Interface mutations in a minibinder against a PTS EIIA protein

The target was the PTS EIIA type-1 domain-containing protein from Hungatella hathewayi.

Target sequence: MGFLDGLLKRKENSAVEPVEKHVVMSPVKGRMIPLHEVSDPAFAEGILGVGVAVIPAEGCVYAPVDGTVAAAFPTGHAIGLMSDDGMEVLIHVGIDTVTMKGDGFSLKVGQGDRVTRGQLLLTFEPEKIEAAGHETTTMVLVSNAANLGTLEVLCEGDVDAGQKLYCLG

Starting binder sequence: SNYLTEEEVIEKLREEVDKVPNPKVKKLMEVLVEAKENGGKPGKKIKKLIEEAKKLFSPDPAFAPKVIFQLKLFVVLSQ

Predicted complex (target, then binder):
Amino acid sequence: MGFLDGLLKRKENSAVEPVEKHVVMSPVKGRMIPLHEVSDPAFAEGILGVGVAVIPAEGCVYAPVDGTVAAAFPTGHAIGLMSDDGMEVLIHVGIDTVTMKGDGFSLKVGQGDRVTRGQLLLTFEPEKIEAAGHETTTMVLVSNAANLGTLEVLCEGDVDAGQKLYCLG
Amino acid sequence: SNYLTEEEVIEKLREEVDKVPNPKVKKLMEVLVEAKENGGKPGKKIKKLIEEAKKLFSPDPAFAPKVIFQLKLFVVLSQ
Repeated sequence: MGFLDGLLKRKENSAVEPVEKHVVMSPVKGRMIPLHEVSDPAFAEGILGVGVAVIPAEGCVYAPVDGTVAAAFPTGHAIGLMSDDGMEVLIHVGIDTVTMKGDGFSLKVGQGDRVTRGQLLLTFEPEKIEAAGHETTTMVLVSNAANLGTLEVLCEGDVDAGQKLYCLG
Repeated sequence: SNYLTEEEVIEKLREEVDKVPNPKVKKLMEVLVEAKENGGKPGKKIKKLIEEAKKLFSPDPAFAPKVIFQLKLFVVLSQ
């Protein structure tokens, strides 16, 4: 059993407690929309995970959880985190934004880094994304929700970065 | 501008594929990279690849979460 597997098992075994919930903070300030309203079916259909999207008001992405960076692609538009309480968190800024090839994005962390809630992960320029013909819609997903519980959205409409966005369980 | 070339993006995607030890998962990821190299969108290939990976590992659910996360993470990074 590896380090991450041991941590996940302890959390899952402890989570038989009925009140423990896995909470995801909003990584961006903006307007929350339900995931099924996202224009890209790969995200909207939930095959990549459950969660919500946020149309950002500002170009900063902050850590929604305490954990470790599982991956941060050099284009800087997407990042994966493993939370200390066992959530596989995926954040994707915009639609089809890999094709911008890093233009307008700046990573502040790298794979393997420890992060804490509210820590700046990356910045982006919403106006560059829009000028390139892309939506700025930012998906905030948990890919292993089947093991964690049912999605409960904890916000309505506008959210601040660091506000509770949703929980599982 | 400090952004990457098209060729550099493909190279970085292949580096992510090389990090994954499971050869069946590597093959699934390579389908997505090849689609991108050819100027295509992966589209409905994403859903098929995720479902294929789930079938490959359904008899042993202890393996499935890590492998499925690696594939889902790669798909997200490649979009």

All structures and binding outcomes were computed predictions, untested by experiment.

The first mutant combined Lys12 to Met with Gln79 to Phe. Binder Lys12, in helix 1, had rested on target Phe73 and Pro74, while the C-terminal Gln79 lay against target Phe43 and His92 and made backbone hydrogen bonds with Thr97 and Val98. The pair was predicted to bind worse. Phe79 added contacts with target Asp40 and Ala42, but the binder shifted, moving Met12 to target Val98 and binder Val9 off target Phe73. Displacement of helix 1 may have outweighed the gains, though neither mutation could be blamed alone.

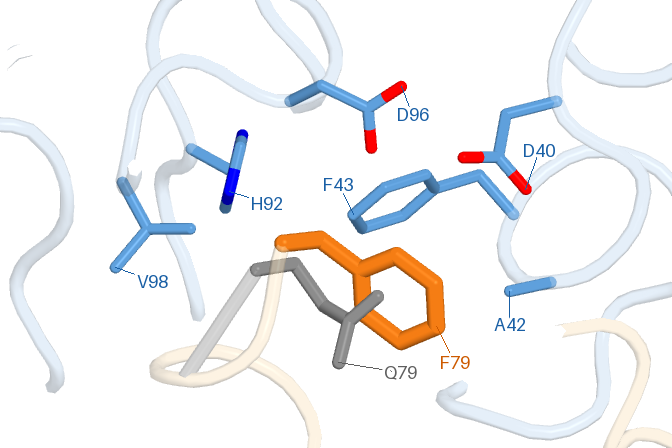
Gln79 to Phe near target Asp40, Ala42, Phe43 and His92, with the old side chain gray, the new one orange and target residues blue. Dashes in these pictures mark polar contacts in a single prediction; the discussion ignores those that don't recur across predictions.

Tyr3 to Phe altered a binder loop residue that touched target Asp103. The mutation was predicted to be tolerated, with no clear gain, and was not kept. Phe3 met target Lys101 and Asp103, suggesting that the hydroxyl was dispensable.

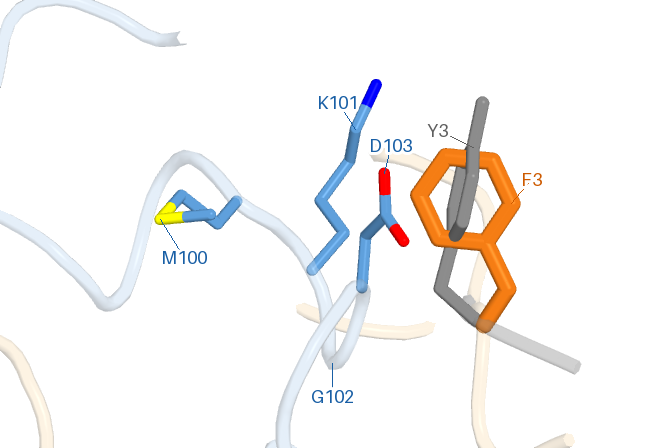
Tyr3 to Phe beside target Lys101, Gly102 and Asp103.

In helix 3, Ile50 to Leu changed a side chain resting on target Ile47. This mutant was predicted to bind far worse. Leu50 still touched Ile47, so the contacts did not explain the loss.

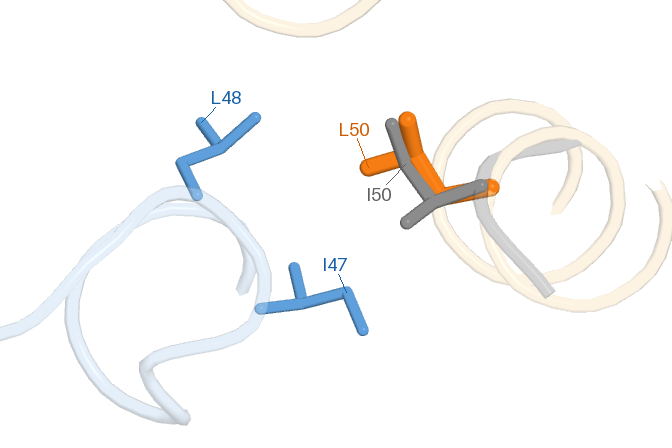
Ile50 to Leu with target Ile47 and Leu48.

Glu16 to Met replaced a helix 1 residue lying against target Phe73. The change was predicted to be severely damaging. Met16 found no stable partner, and binder Lys19 lost its hydrogen bond to target Gln111. Reduced coverage of Phe73 may have contributed.

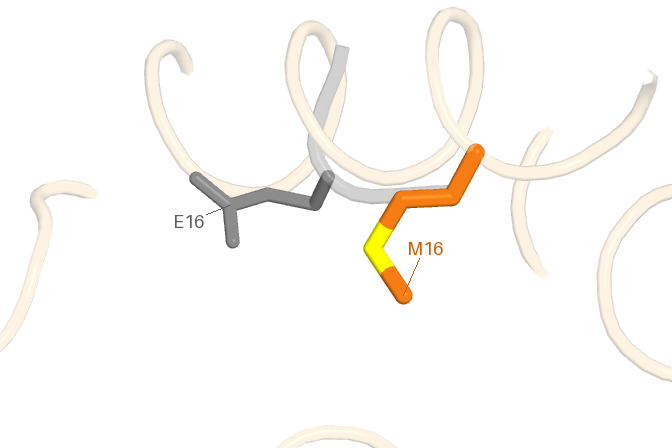
Glu16 to Met, with the old binder overlaid on the new pose and no target residue near enough to draw.

Leu77 to Ser fell in helix 4, where leucine contacted target Phe73 and Ala78 and its backbone hydrogen-bonded to target His77. Much worse binding was predicted. The mutant could not be placed reliably on the target, perhaps because a small polar side chain left this hydrophobic patch unfilled.

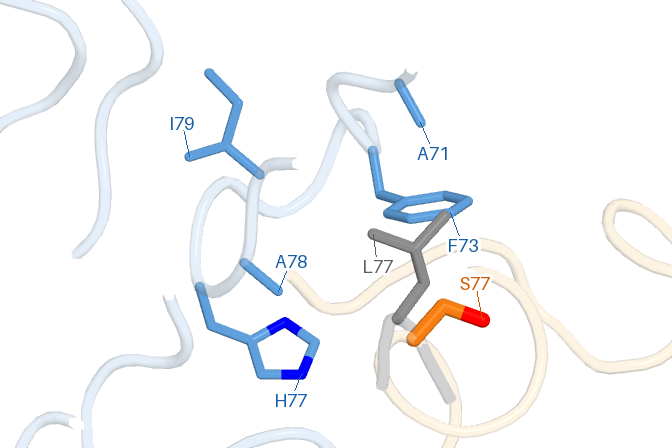
Leu77 to Ser near target Phe73, His77 and Ala78.

Ser78 to Ala, also in helix 4, changed a residue that only grazed target Val98. It was predicted to be advantageous, and this mutant became the working design. Ala78 remained peripheral, but binder Lys41 gained a salt bridge and Gln79 a hydrogen bond to target Asp40, and binder Ile46 reached target Leu48. Some contacts lapsed, including binder Lys19 with target Gln111. Alanine favors helices more than serine does and may have steadied the end of helix 4.

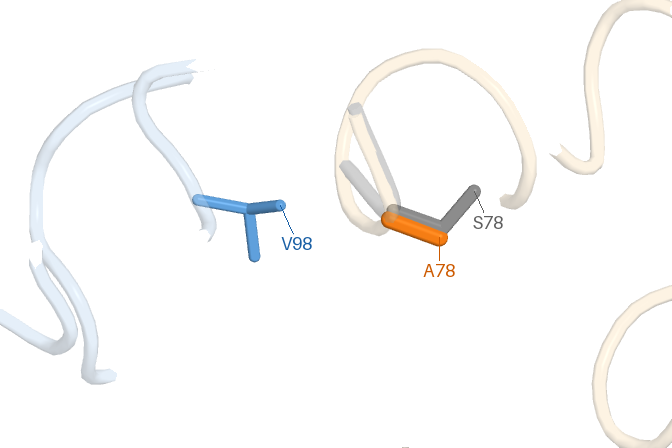
Ser78 to Ala beside target Val98.

On this background, Leu77 to Met replaced the side chain lying on target Phe73 and Ala78. The mutant was predicted to bind worse. Met77 touched target Ala71, Ala72 and Phe73 but not Ala78, and the binder's new links to target Asp40 disappeared. Flexible, unbranched methionine probably fitted the patch less well than leucine.

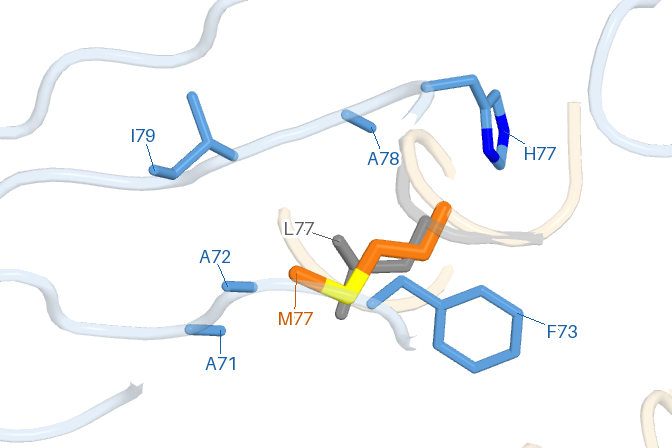
Leu77 to Met among target Ala71, Ala72, Phe73 and Ala78.

Binder Ala78 to Leu enlarged the residue skimming target Val98. This was predicted to be damaging. Leu78 still scarcely reached Val98, and binder Gln79 lost its backbone hydrogen bond to that residue. The extra bulk may have disturbed the C-terminus.

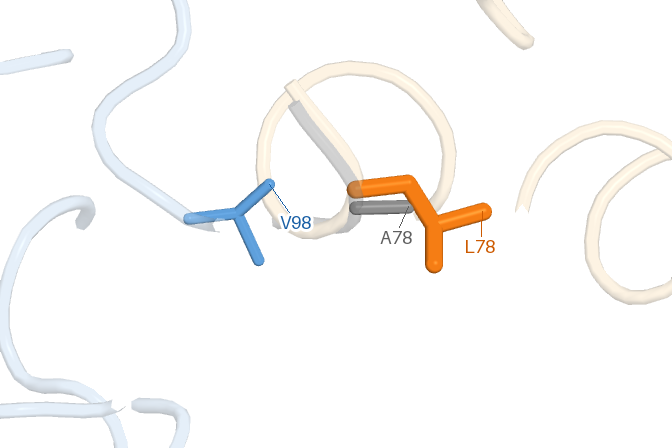
Binder Ala78 to Leu beside target Val98.

Lys41 to Arg altered a binder loop residue that formed salt bridges with target Asp40 and Asp96. The mutant was predicted to bind far worse than the working design. Arg41 made neither bridge and merely brushed target Pro41, while the binder's N-terminal contacts rearranged. Positive charge alone was apparently insufficient, possibly because arginine's broad head group fitted poorly near the aspartates.

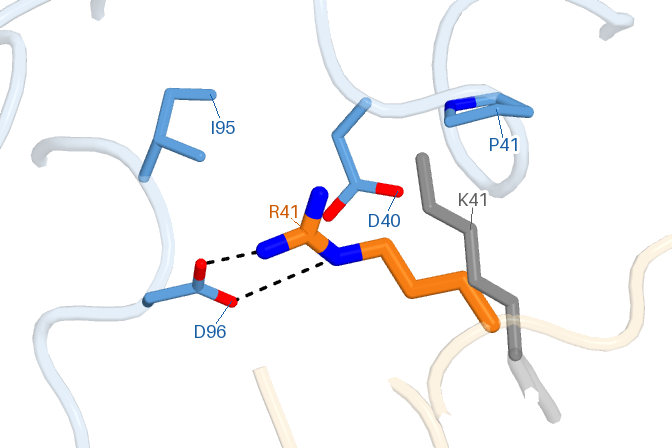
Lys41 to Arg near target Asp40, Pro41 and Asp96, with the old binder overlaid on the new pose.

Glu6 to Asn was paired with Leu77 to Asn. In the working design, Glu6 in helix 1 lightly touched target Lys101, and Leu77 covered target Phe73 and Ala78. Together the mutations were predicted to be highly damaging. Asn6 had no lasting contact, Asn77 retained target Phe73 and the backbone bond to His77 but lost Ala78, and the N-terminal contacts rearranged. As with serine, polarity at position 77 was a plausible cause, although its effect was not isolated.

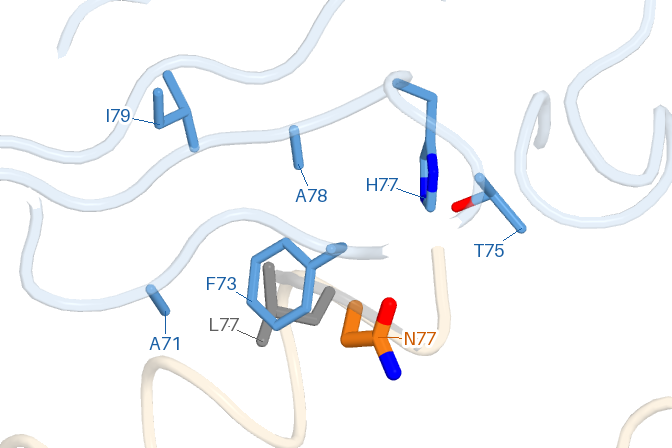
Leu77 to Asn near target Phe73, His77 and Ala78.

Binder Leu73 to His changed a helix 4 residue seated on target Ala71 and Leu90. Worse binding was predicted. His73 kept only Leu90, and binder Phe69 left target Ala70. The polar ring probably suited this nonpolar strand surface poorly.

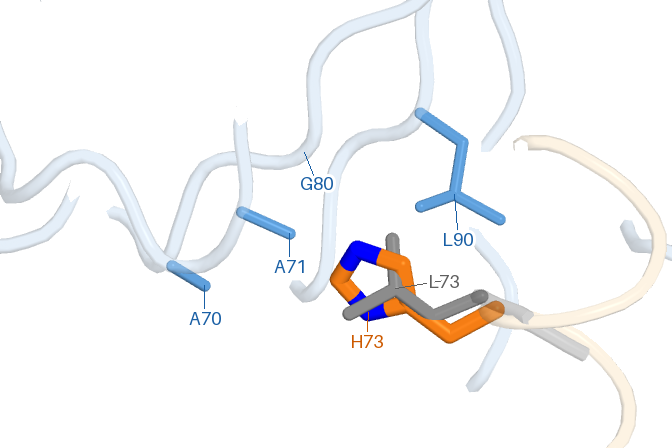
Leu73 to His with target Ala70, Ala71, Gly80 and Leu90.

Another mutant carried Pro59 to Gly and Val76 to Ile. Pro59, in a binder loop, had no consistent target contact, whereas Val76 in helix 4 met target Leu90 and His92. The combination was predicted to bind better, and both mutations joined Ala78 in the working design. Gly59 remained unengaged. Ile76 contacted target Phe43, Ala78 and Leu90, and its backbone hydrogen-bonded to target His92 and His77, the latter in place of binder Leu77. Fuller hydrophobic packing was a likely reason, but a contribution from Gly59 could not be excluded.

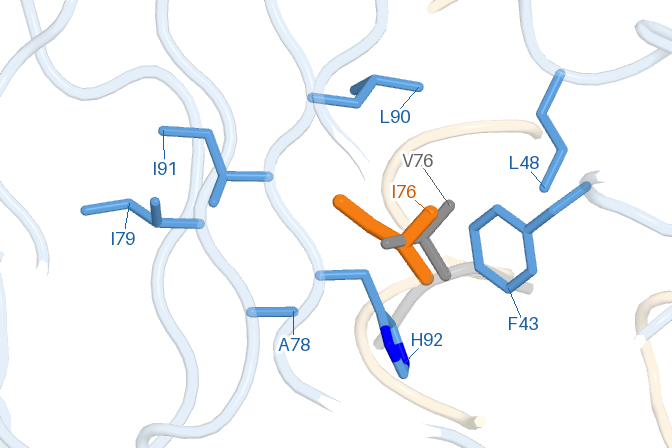
Val76 to Ile among target Phe43, Ala78, Leu90 and His92.

Lys12 to Tyr replaced the helix 1 side chain lying across target Phe73 and Pro74. It was predicted to be strongly damaging. The binder shifted, with Tyr12 on target Thr75 and Val98, and binder Leu4 and Val9 lost target Pro74 and Phe73, respectively. The Met12 mutant had moved similarly, suggesting that lysine helped hold helix 1 in register.

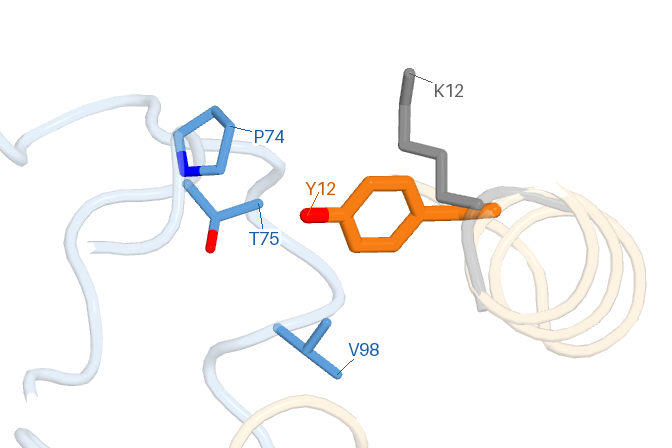
Lys12 to Tyr near target Pro74, Thr75 and Val98, with the old binder overlaid on the new pose.

Tyr3 to Phe recurred, with the tyrosine now touching target Gly102 and Asp103. Predicted binding was essentially unchanged, and tyrosine was retained. Phe3 kept both contacts, again implying that the ring sufficed.

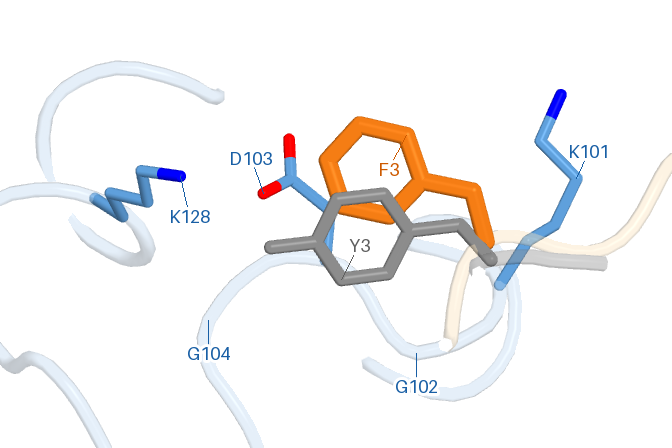
Tyr3 to Phe beside target Gly102, Asp103 and Lys128.

Val67 to Met and Ala78 to Met were made together in helix 4, where Val67 had no regular target partner and Ala78 just reached target Val98. This mutant was predicted to bind worse. Neither methionine added a contact, and binder Ile76 lost target Phe43 and its bond to His77, which returned to binder Leu77. The result was consistent with a penalty for bulk at position 78, though Met67 may have shared responsibility.

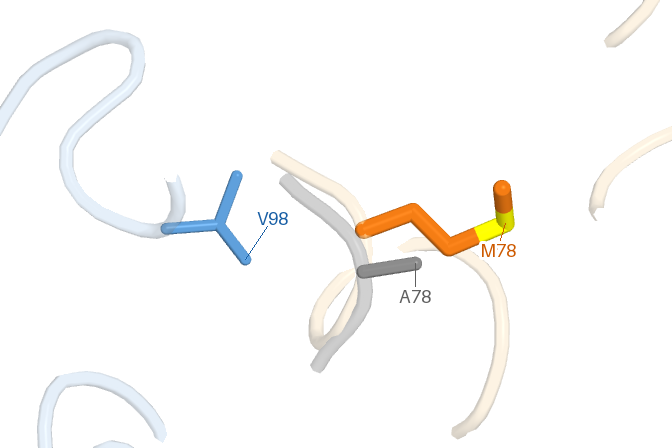
Binder Ala78 to Met beside target Val98.

The best design overall carried Pro59 to Gly, Val76 to Ile and Ser78 to Ala. It had a confidently modelled interface and was predicted to bind far better than the starting binder.

Final sequence: SNYLTEEEVIEKLREEVDKVPNPKVKKLMEVLVEAKENGGKPGKKIKKLIEEAKKLFSGDPAFAPKVIFQLKLFVILAQ

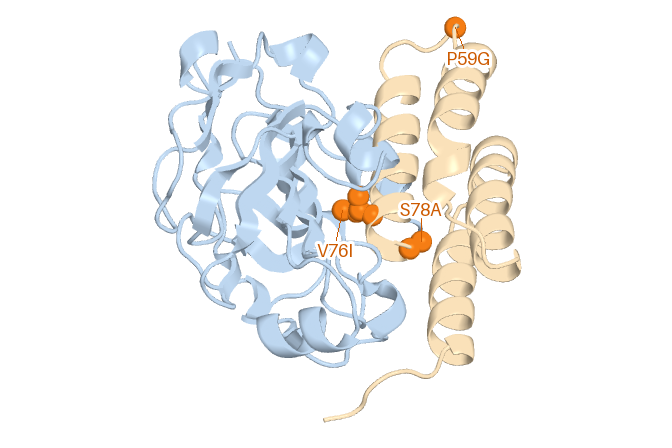
The final complex, with the target pale blue, the binder pale orange and side chains differing from the start as orange spheres.

For this target, the predictions favored a hydrophobic face on helix 4, with binder Phe69, Leu73, Ile76 and Leu77 covering the surface around target Ala70, Leu90, Ala78 and Phe73. Leucine was preferred at binder positions 73 and 77, isoleucine at 76 (tested only alongside Gly59), and a small, helix-forming alanine at 78. Around this core, they favored binder Lys41 against target Asp40 and Asp96, Ile50 on target Ile47, and Lys12 on target Phe73 and Pro74, while the backbones of binder Leu4 and Gln79 hydrogen-bonded to the target. Position 3 accepted tyrosine or phenylalanine, and glutamate was preferred to methionine at 16. The predictions argued against polar residues at 73 or 77, bulk at 78, changes that displaced helix 1, and even the conservative substitutions of arginine at 41 and leucine at 50.